Side-chain changes in a minibinder against a CheW-like domain-containing protein

The target is a CheW-like domain-containing protein from Wohlfahrtiimonas.

Target sequence: MNIRGIVYTIDNILCITKIDDISEVVQGIKPAPVPLTKEWLVGTIQLRGNIVPVTDILKFSNQSIINRSSEQHKNNILIIQKNEWQFGIKVNRLMGIRVIRATQQEAHQLPPEFSGVPEIVQGMYEIDEGYLYNINLTKLIDHPQFMHPELL

Starting binder sequence: NREELLKLMKEKIEILKYLASLGGKSGWWYKYLVRRYDKFFNKYKEEFKNDPEYRKLYKELQEIKKEVQ

Computed backbone of the complex, before any changes:
């Protein structure tokens, strides 16, 4: 069955998220850091009068991974809204919208980058560029720590 | 451990005040944090009910709660 979604990278892992799950994409805005919070909380951005928390999913999933980004890293943020919940996910590269006309396969080998959040990996597609992982970012709200960015 | 708990309570209030200064009072995340921090304060209410610093911070939190509603 076809999927239409936004293609992006987390580290070097190719991901697709169906377009219906993404309310908008924010580029070039640096989130404002929040004191006394976990490193995986990049900070906040202001969207239409609301403060939206922005999460670095790689750091959230695996705190032992050395941060590869520097001050040169672009701020590409996917905005997810489900019911009342609104949050941002910082991604590495945005690669545009793509329609995949293949059958989704099970992701038997979970990339280590997602070891802390296996519930968001729905499956994968085999494409010319390799494996494209189907990611459901809305499931992050069910993670026990995602909503608790304070240091305690 | 008492001093650490009071420090954590103060830090939570500081986070809320900072987010409010950015215009965050109307968002779901701010409201969620207020409810979560209120639960944390109430968890220790019997232990700290006569502590002047706790009472001051608890009052501040209740004022913040009123502003969210």
């Amino acid at each position: 069955m076809n999927i239409r979604g936004i293609v992006y990278t987390i580290d070097n892992i190719l991901c697709i998220t169906k377009i219906d799950d993404i309310s908008e994409v924010v580029q070039g805005i640096k989130p404002a850091p929040v004191p006394l919070t976990k490193e995986w909380l990049v900070g906040t951005i202001q969207l239409r009068g609301n403060i939206v928390p922005v999460t670095d999913i790689l750091k959230f999933s695996n705190q032992s991974i050395i941060n590869r980004s520097s001050e040169q890293h672009k701020n590409n943020i996917l905005i997810i809204q489900k019911n009342e919940w609104q949050f941002g996910i910082k991604v590495n590269r945005l690669m545009g919208i793509r329609v995949i006309r293949a059958t989704q396969q099970e992701a038997h080998q979970l990339p280590p980058e997602f070891s802390g959040v296996p519930e968001i990996v729905q499956g994968m597609y085999e494409i010319d560029e390799g494996y494209l992982y189907n990611i459901n970012l809305t499931k992050l709200i069910d993670h026990p720590q995602f909503m608790h960015p304070e240091l305690l | 451990n008492r001093e650490e708990l009071l420090k954590l309570m103060k830090e939570k209030i500081e986070i809320l005040k900072y987010l409010a200064s950015l215009g965050g009072k109307s968002g779901w995340w701010y409201k969620y944090l207020v409810r979560r921090y209120d639960k944390f304060f109430n968890k220790y209410k019997e232990e700290f009910k006569n502590d002047p610093e706790y009472r001051k911070l608890y009052k501040e939190l209740q004022e913040i709660k009123k502003e969210v509603q």

Nothing here is measured in the lab: every structure and every effect on binding is a computational prediction.

Round 1. I15Y, in the binder's first helix, underperforms the starting design in silico. I15 rests against target L36, whereas the tyrosine variant has no reliable bound arrangement. A compact aliphatic side chain probably fits beside that leucine better than a long ring with a polar tip. The starting design stays as the template, the best design so far on which each change is made.

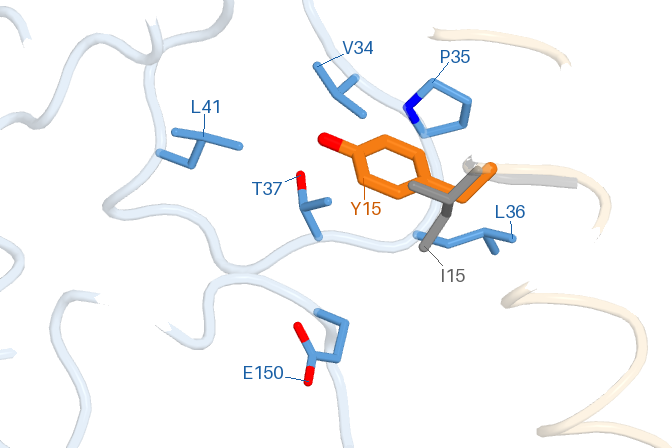
I15Y overlaid on the starting pose near target V34 to T37, L41 and E150, with the old side chain gray, the new one orange and target residues blue. Throughout, dashed lines are the polar contacts of just the one model drawn; some don't hold up in repeat predictions, and the text doesn't count them.

Round 2. With Y37K, in the second helix, the modelled interaction gets weaker. Y37 lies against target E150, so a lysine might seem a natural charge partner, yet the complex can no longer be placed with confidence. The ring's broad surface may matter more than an opposite charge. Tyrosine stays.

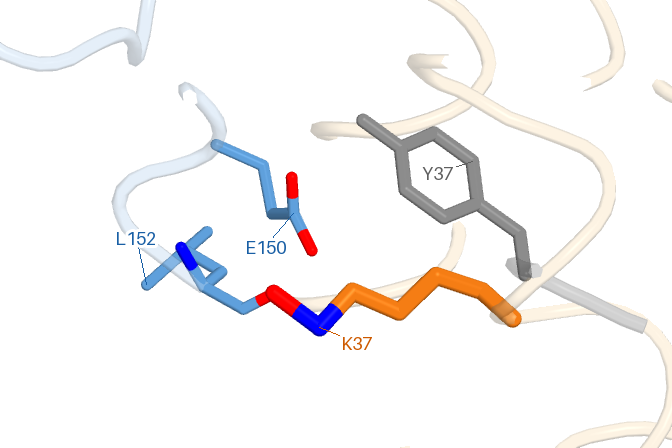
Y37K with target E150 and L152.

Round 3. Y37W is computed to be about neutral. Tryptophan leans on target E150 just as tyrosine does, suggesting that a larger ring is tolerated but adds nothing useful. The template is unchanged.

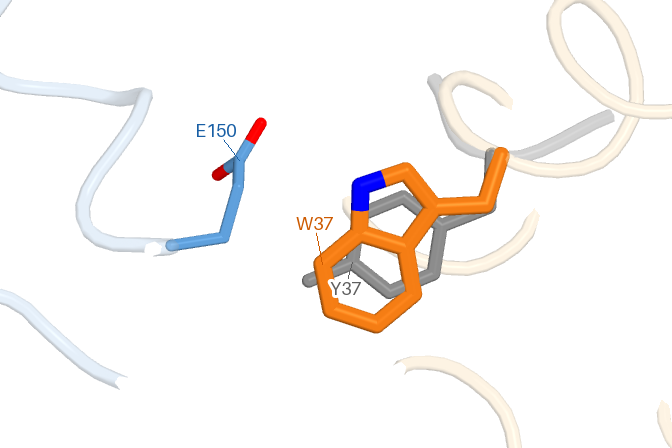
Y37W beside target E150.

Round 4. E14R, in the first helix, makes no real difference in silico. The glutamate only grazes target L36, and the arginine has no lasting contact with the target. A position this peripheral can apparently take either charge. The change is not kept.

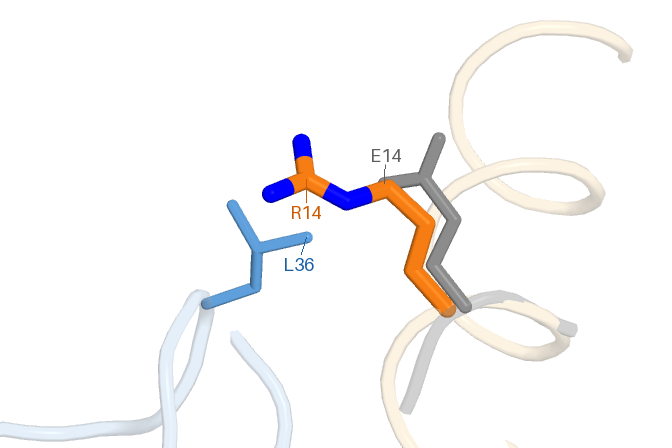
E14R near target L36.

Round 5. G24D, in the loop between the first two helices, leaves the modelled interaction much as it is. Glycine just brushes target I51, while aspartate sits against target G49, and binder W29 picks up I51. The added contacts bring no net gain, so glycine remains.

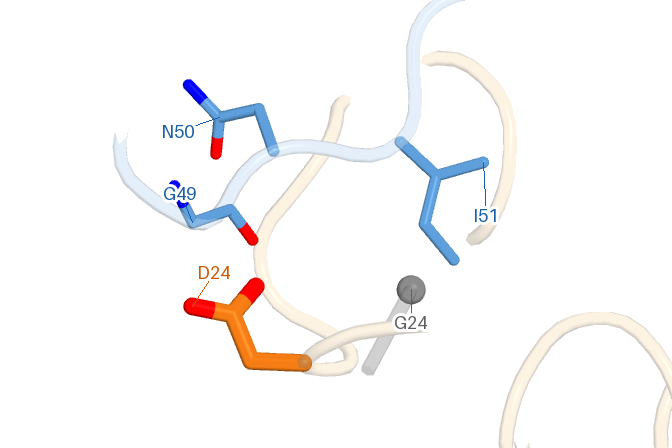
G24D with target G49, N50 and I51.

Round 6. Y37F outperforms the template in silico. The ring still lies against target E150. Nearby, binder L33 now meets target P149, while binder Y32 loses its hydrogen bond to target H148. Removing the hydroxyl may let this face of the helix settle more snugly against the target's C-terminal stretch. This variant becomes the template.

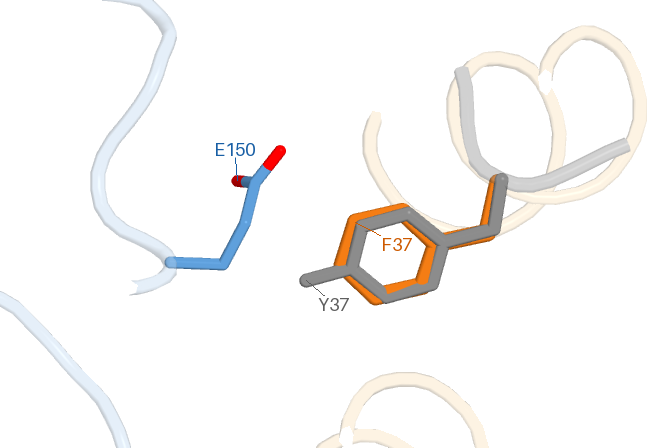
Y37F beside target E150.

Round 7. R36Y, in the second helix, is computed to be unfavorable. Arginine rests on target H148, hydrogen-bonds to it and forms a salt bridge with target E150. Tyrosine keeps only the packing. The binder's Y32 trades its hydrogen bond to the target M147 backbone for one to H148, its S26 loses a bond to the target G49 backbone, and its W29 leaves target T44. A ring seems a poor substitute for arginine's charge and hydrogen-bond donors, and R36 stays.

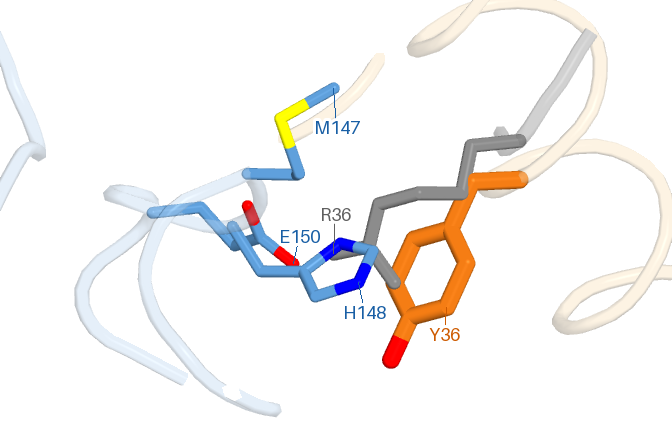
R36Y with target M147, H148 and E150.

Round 8. The modelled interaction weakens with Y32F, also in the second helix. Both rings sit against target W85 and M147, but only tyrosine hydrogen-bonds to the M147 backbone. With no other contact shifting, the missing hydroxyl is the likely cause. The same substitution that helps at position 37 removes a working polar group here, and it is dropped.

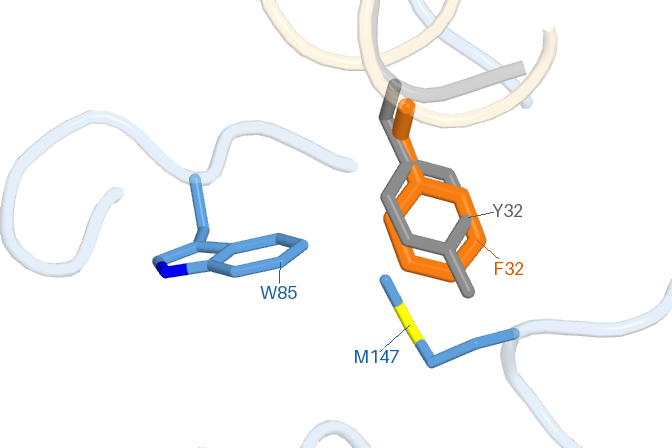
Y32F with target W85 and M147.

Round 9. R36E underperforms in silico. Glutamate still touches target H148, but arginine's hydrogen bond and salt bridge are gone, and a negative charge now sits near target E150. Binder L33 also loses target P149, although binder Y32 gains a hydrogen bond to H148. Since neutral tyrosine is unfavorable too, losing arginine's polar contacts probably matters apart from any repulsion. The template keeps R36.

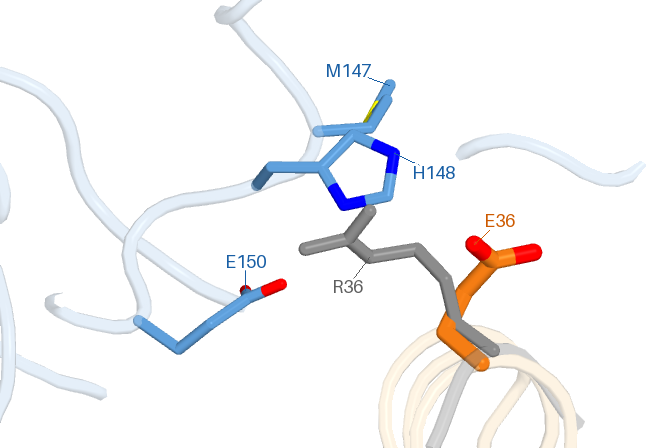
R36E with target M147, H148 and E150.

Round 10. For F37M, the computed effect is unfavorable. Phenylalanine lies on target E150, whereas methionine holds no stable contact with the target. Among other shifts, binder L33 comes away from target P149 and the backbone of binder L22 loses a hydrogen bond to target Q46. Taken with lysine and tryptophan, this suggests that the site wants a flat ring and that hydrophobicity alone is not enough. F37 is retained.

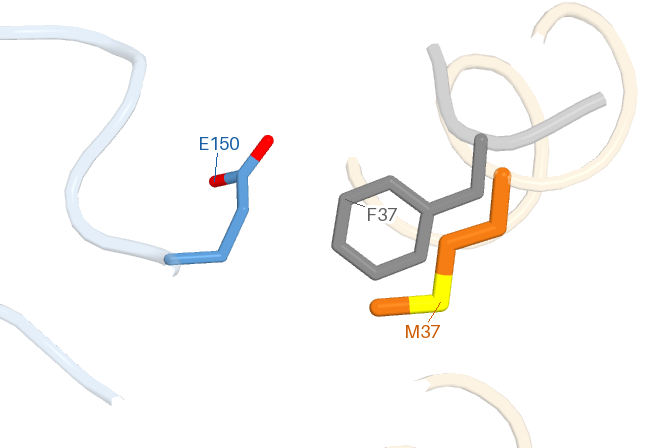
F37M near target E150.

Round 11. G27D, in the binder's loop, gives a weaker modelled interaction. Glycine hardly reaches target N50, while aspartate contacts target N50 and I51 and hydrogen-bonds to the I51 backbone. However, binder S26 and Y32 lose their hydrogen bonds to the backbones of target G49 and M147, respectively. The new side chain may make its contacts by nudging the loop and second helix out of place. Glycine stays.

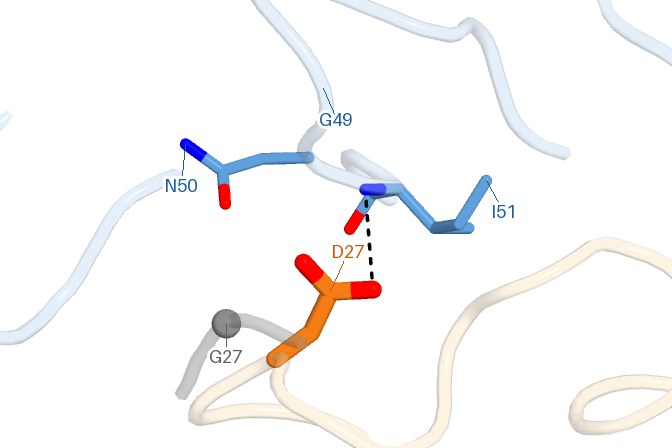
G27D with target G49, N50 and I51.

Round 12. Y18N, in the first helix, is computed to be favorable. Tyrosine hydrogen-bonds to the backbone of target P33 and lies across target V34 and P35, all of which asparagine merely skims. Binder L22 gains a contact with target A32 and loses its backbone hydrogen bond to target Q46. The contacts do not readily explain the gain. N18 goes into the template.

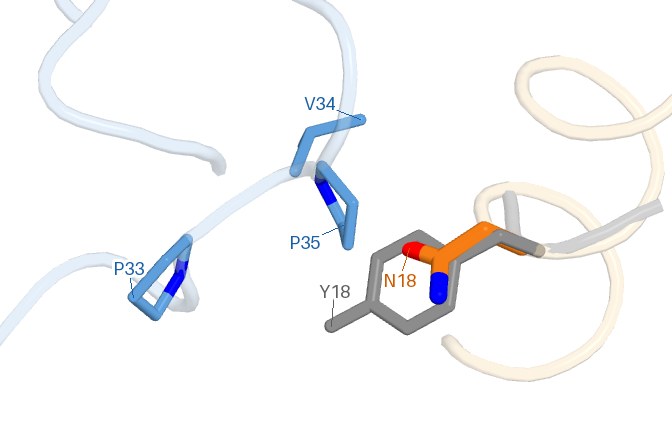
Y18N with target P33, V34 and P35.

Round 13. Y32I underperforms by a wide margin in silico. In this template, tyrosine rests on target M147 and hydrogen-bonds to its backbone, while isoleucine touches only target W85. Phenylalanine, which gives up the bond but keeps the M147 packing, costs less in round 8, so both ring and hydroxyl appear to contribute. Y32 is kept.

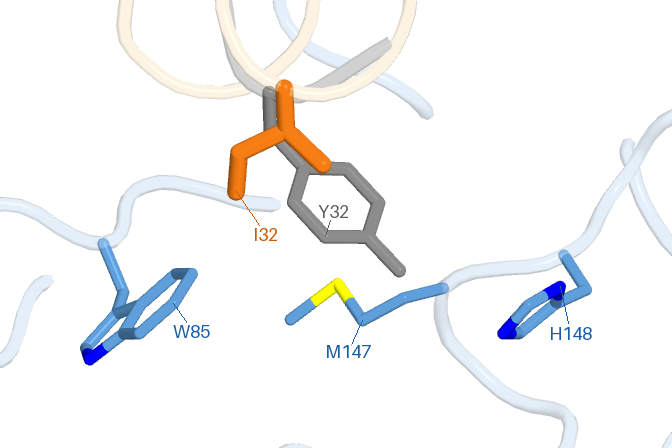
Y32I with target W85, M147 and H148.

Round 14. With L8A, in the first helix, the modelled interaction gets stronger. Alanine keeps leucine's contact with target L152, the last residue of the chain. Binder K7 and E11 now reach L152 too, and binder L19 gains target I51. The smaller side chain plausibly makes room for L152 to nestle against the helix. A8 is carried forward.

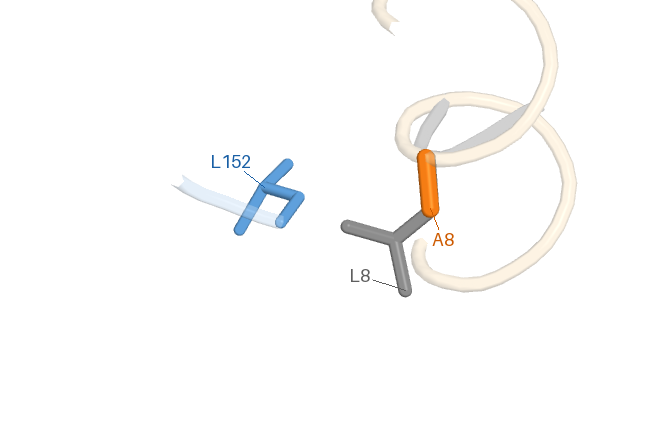
L8A beside target L152.

Round 15. N18H performs about the same as the template in silico. Histidine restores the hydrogen bond to the target P33 backbone and the packing on target V34 and P35, which asparagine only skims, while binder L19 loses target I51. Tyrosine makes the same contacts and fares worse than asparagine, so they seem not to decide the outcome here. Asparagine remains.

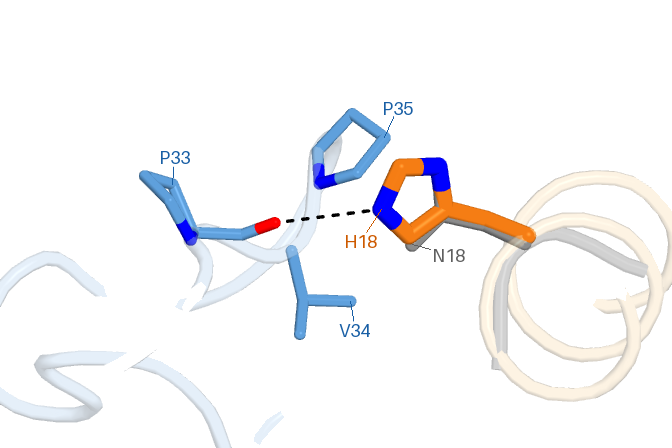
N18H with target P33, V34 and P35.

Round 16. E11Q, in the first helix, has no appreciable computed effect. Glutamate and glutamine both lie against target L36 and L152. These hydrophobic partners presumably use the side chain's carbon stem, leaving the charge at its tip unimportant. The template keeps E11.

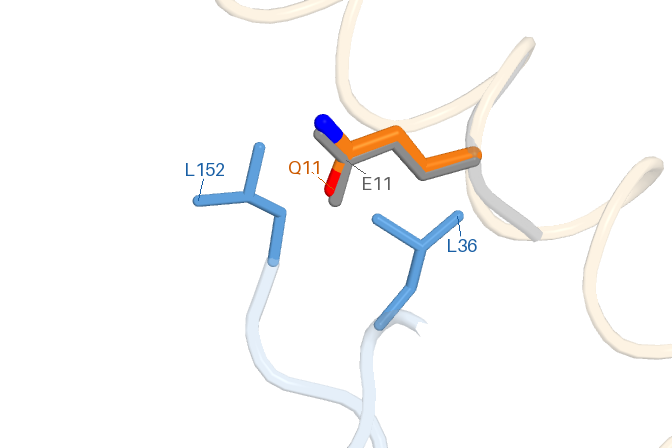
E11Q with target L36 and L152.

Round 17. A8W makes the modelled interaction far weaker. Tryptophan still touches target L152, but binder K7 and E11 both lose it. The bulky ring probably holds L152 away from the helix, which fits the order at this position: alanine, then leucine, then tryptophan. The change is discarded.

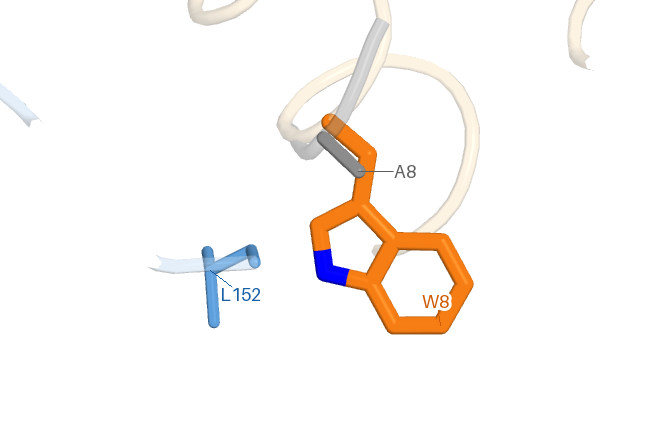
A8W beside target L152.

The best design is the template from round 14, which carries Y37F, Y18N and L8A and far outperforms the starting design in silico.

Final binder sequence: NREELLKAMKEKIEILKNLASLGGKSGWWYKYLVRRFDKFFNKYKEEFKNDPEYRKLYKELQEIKKEVQ

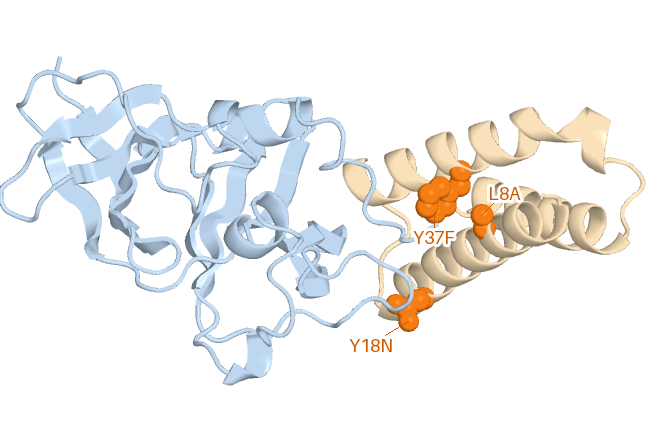
The final complex, with the target pale blue, the binder pale orange and the side chains that differ from the start as orange spheres.

The predictions favor a binder that fits closely against the target's C-terminal stretch, M147 to L152. On the binder, that means tyrosine at 32 to pack on M147 and bond to its backbone, arginine at 36 for H148 and E150, and an aromatic ring at 37 against E150, preferably phenylalanine. Position 8 does best with small alanine, apparently leaving room for L152.

Elsewhere, the models favor keeping binder I15 against target L36 and glycine at loop position 27. Binder position 18 prefers asparagine or histidine to tyrosine, while 11, 14 and 24 tolerate the changes tried. Binder W28 lies on target E84, W85 and M147, W29 on target L41, T44, I51, P53 and P149, and S26 hydrogen-bonds to target G49 and N50, but these positions are never varied, so their preferences are untested.

The predictions argue against bulky rings at binder positions 8 and 15, flexible chains at 37, aspartate at 27, and substitutions that strip the polar contacts from 32 or 36.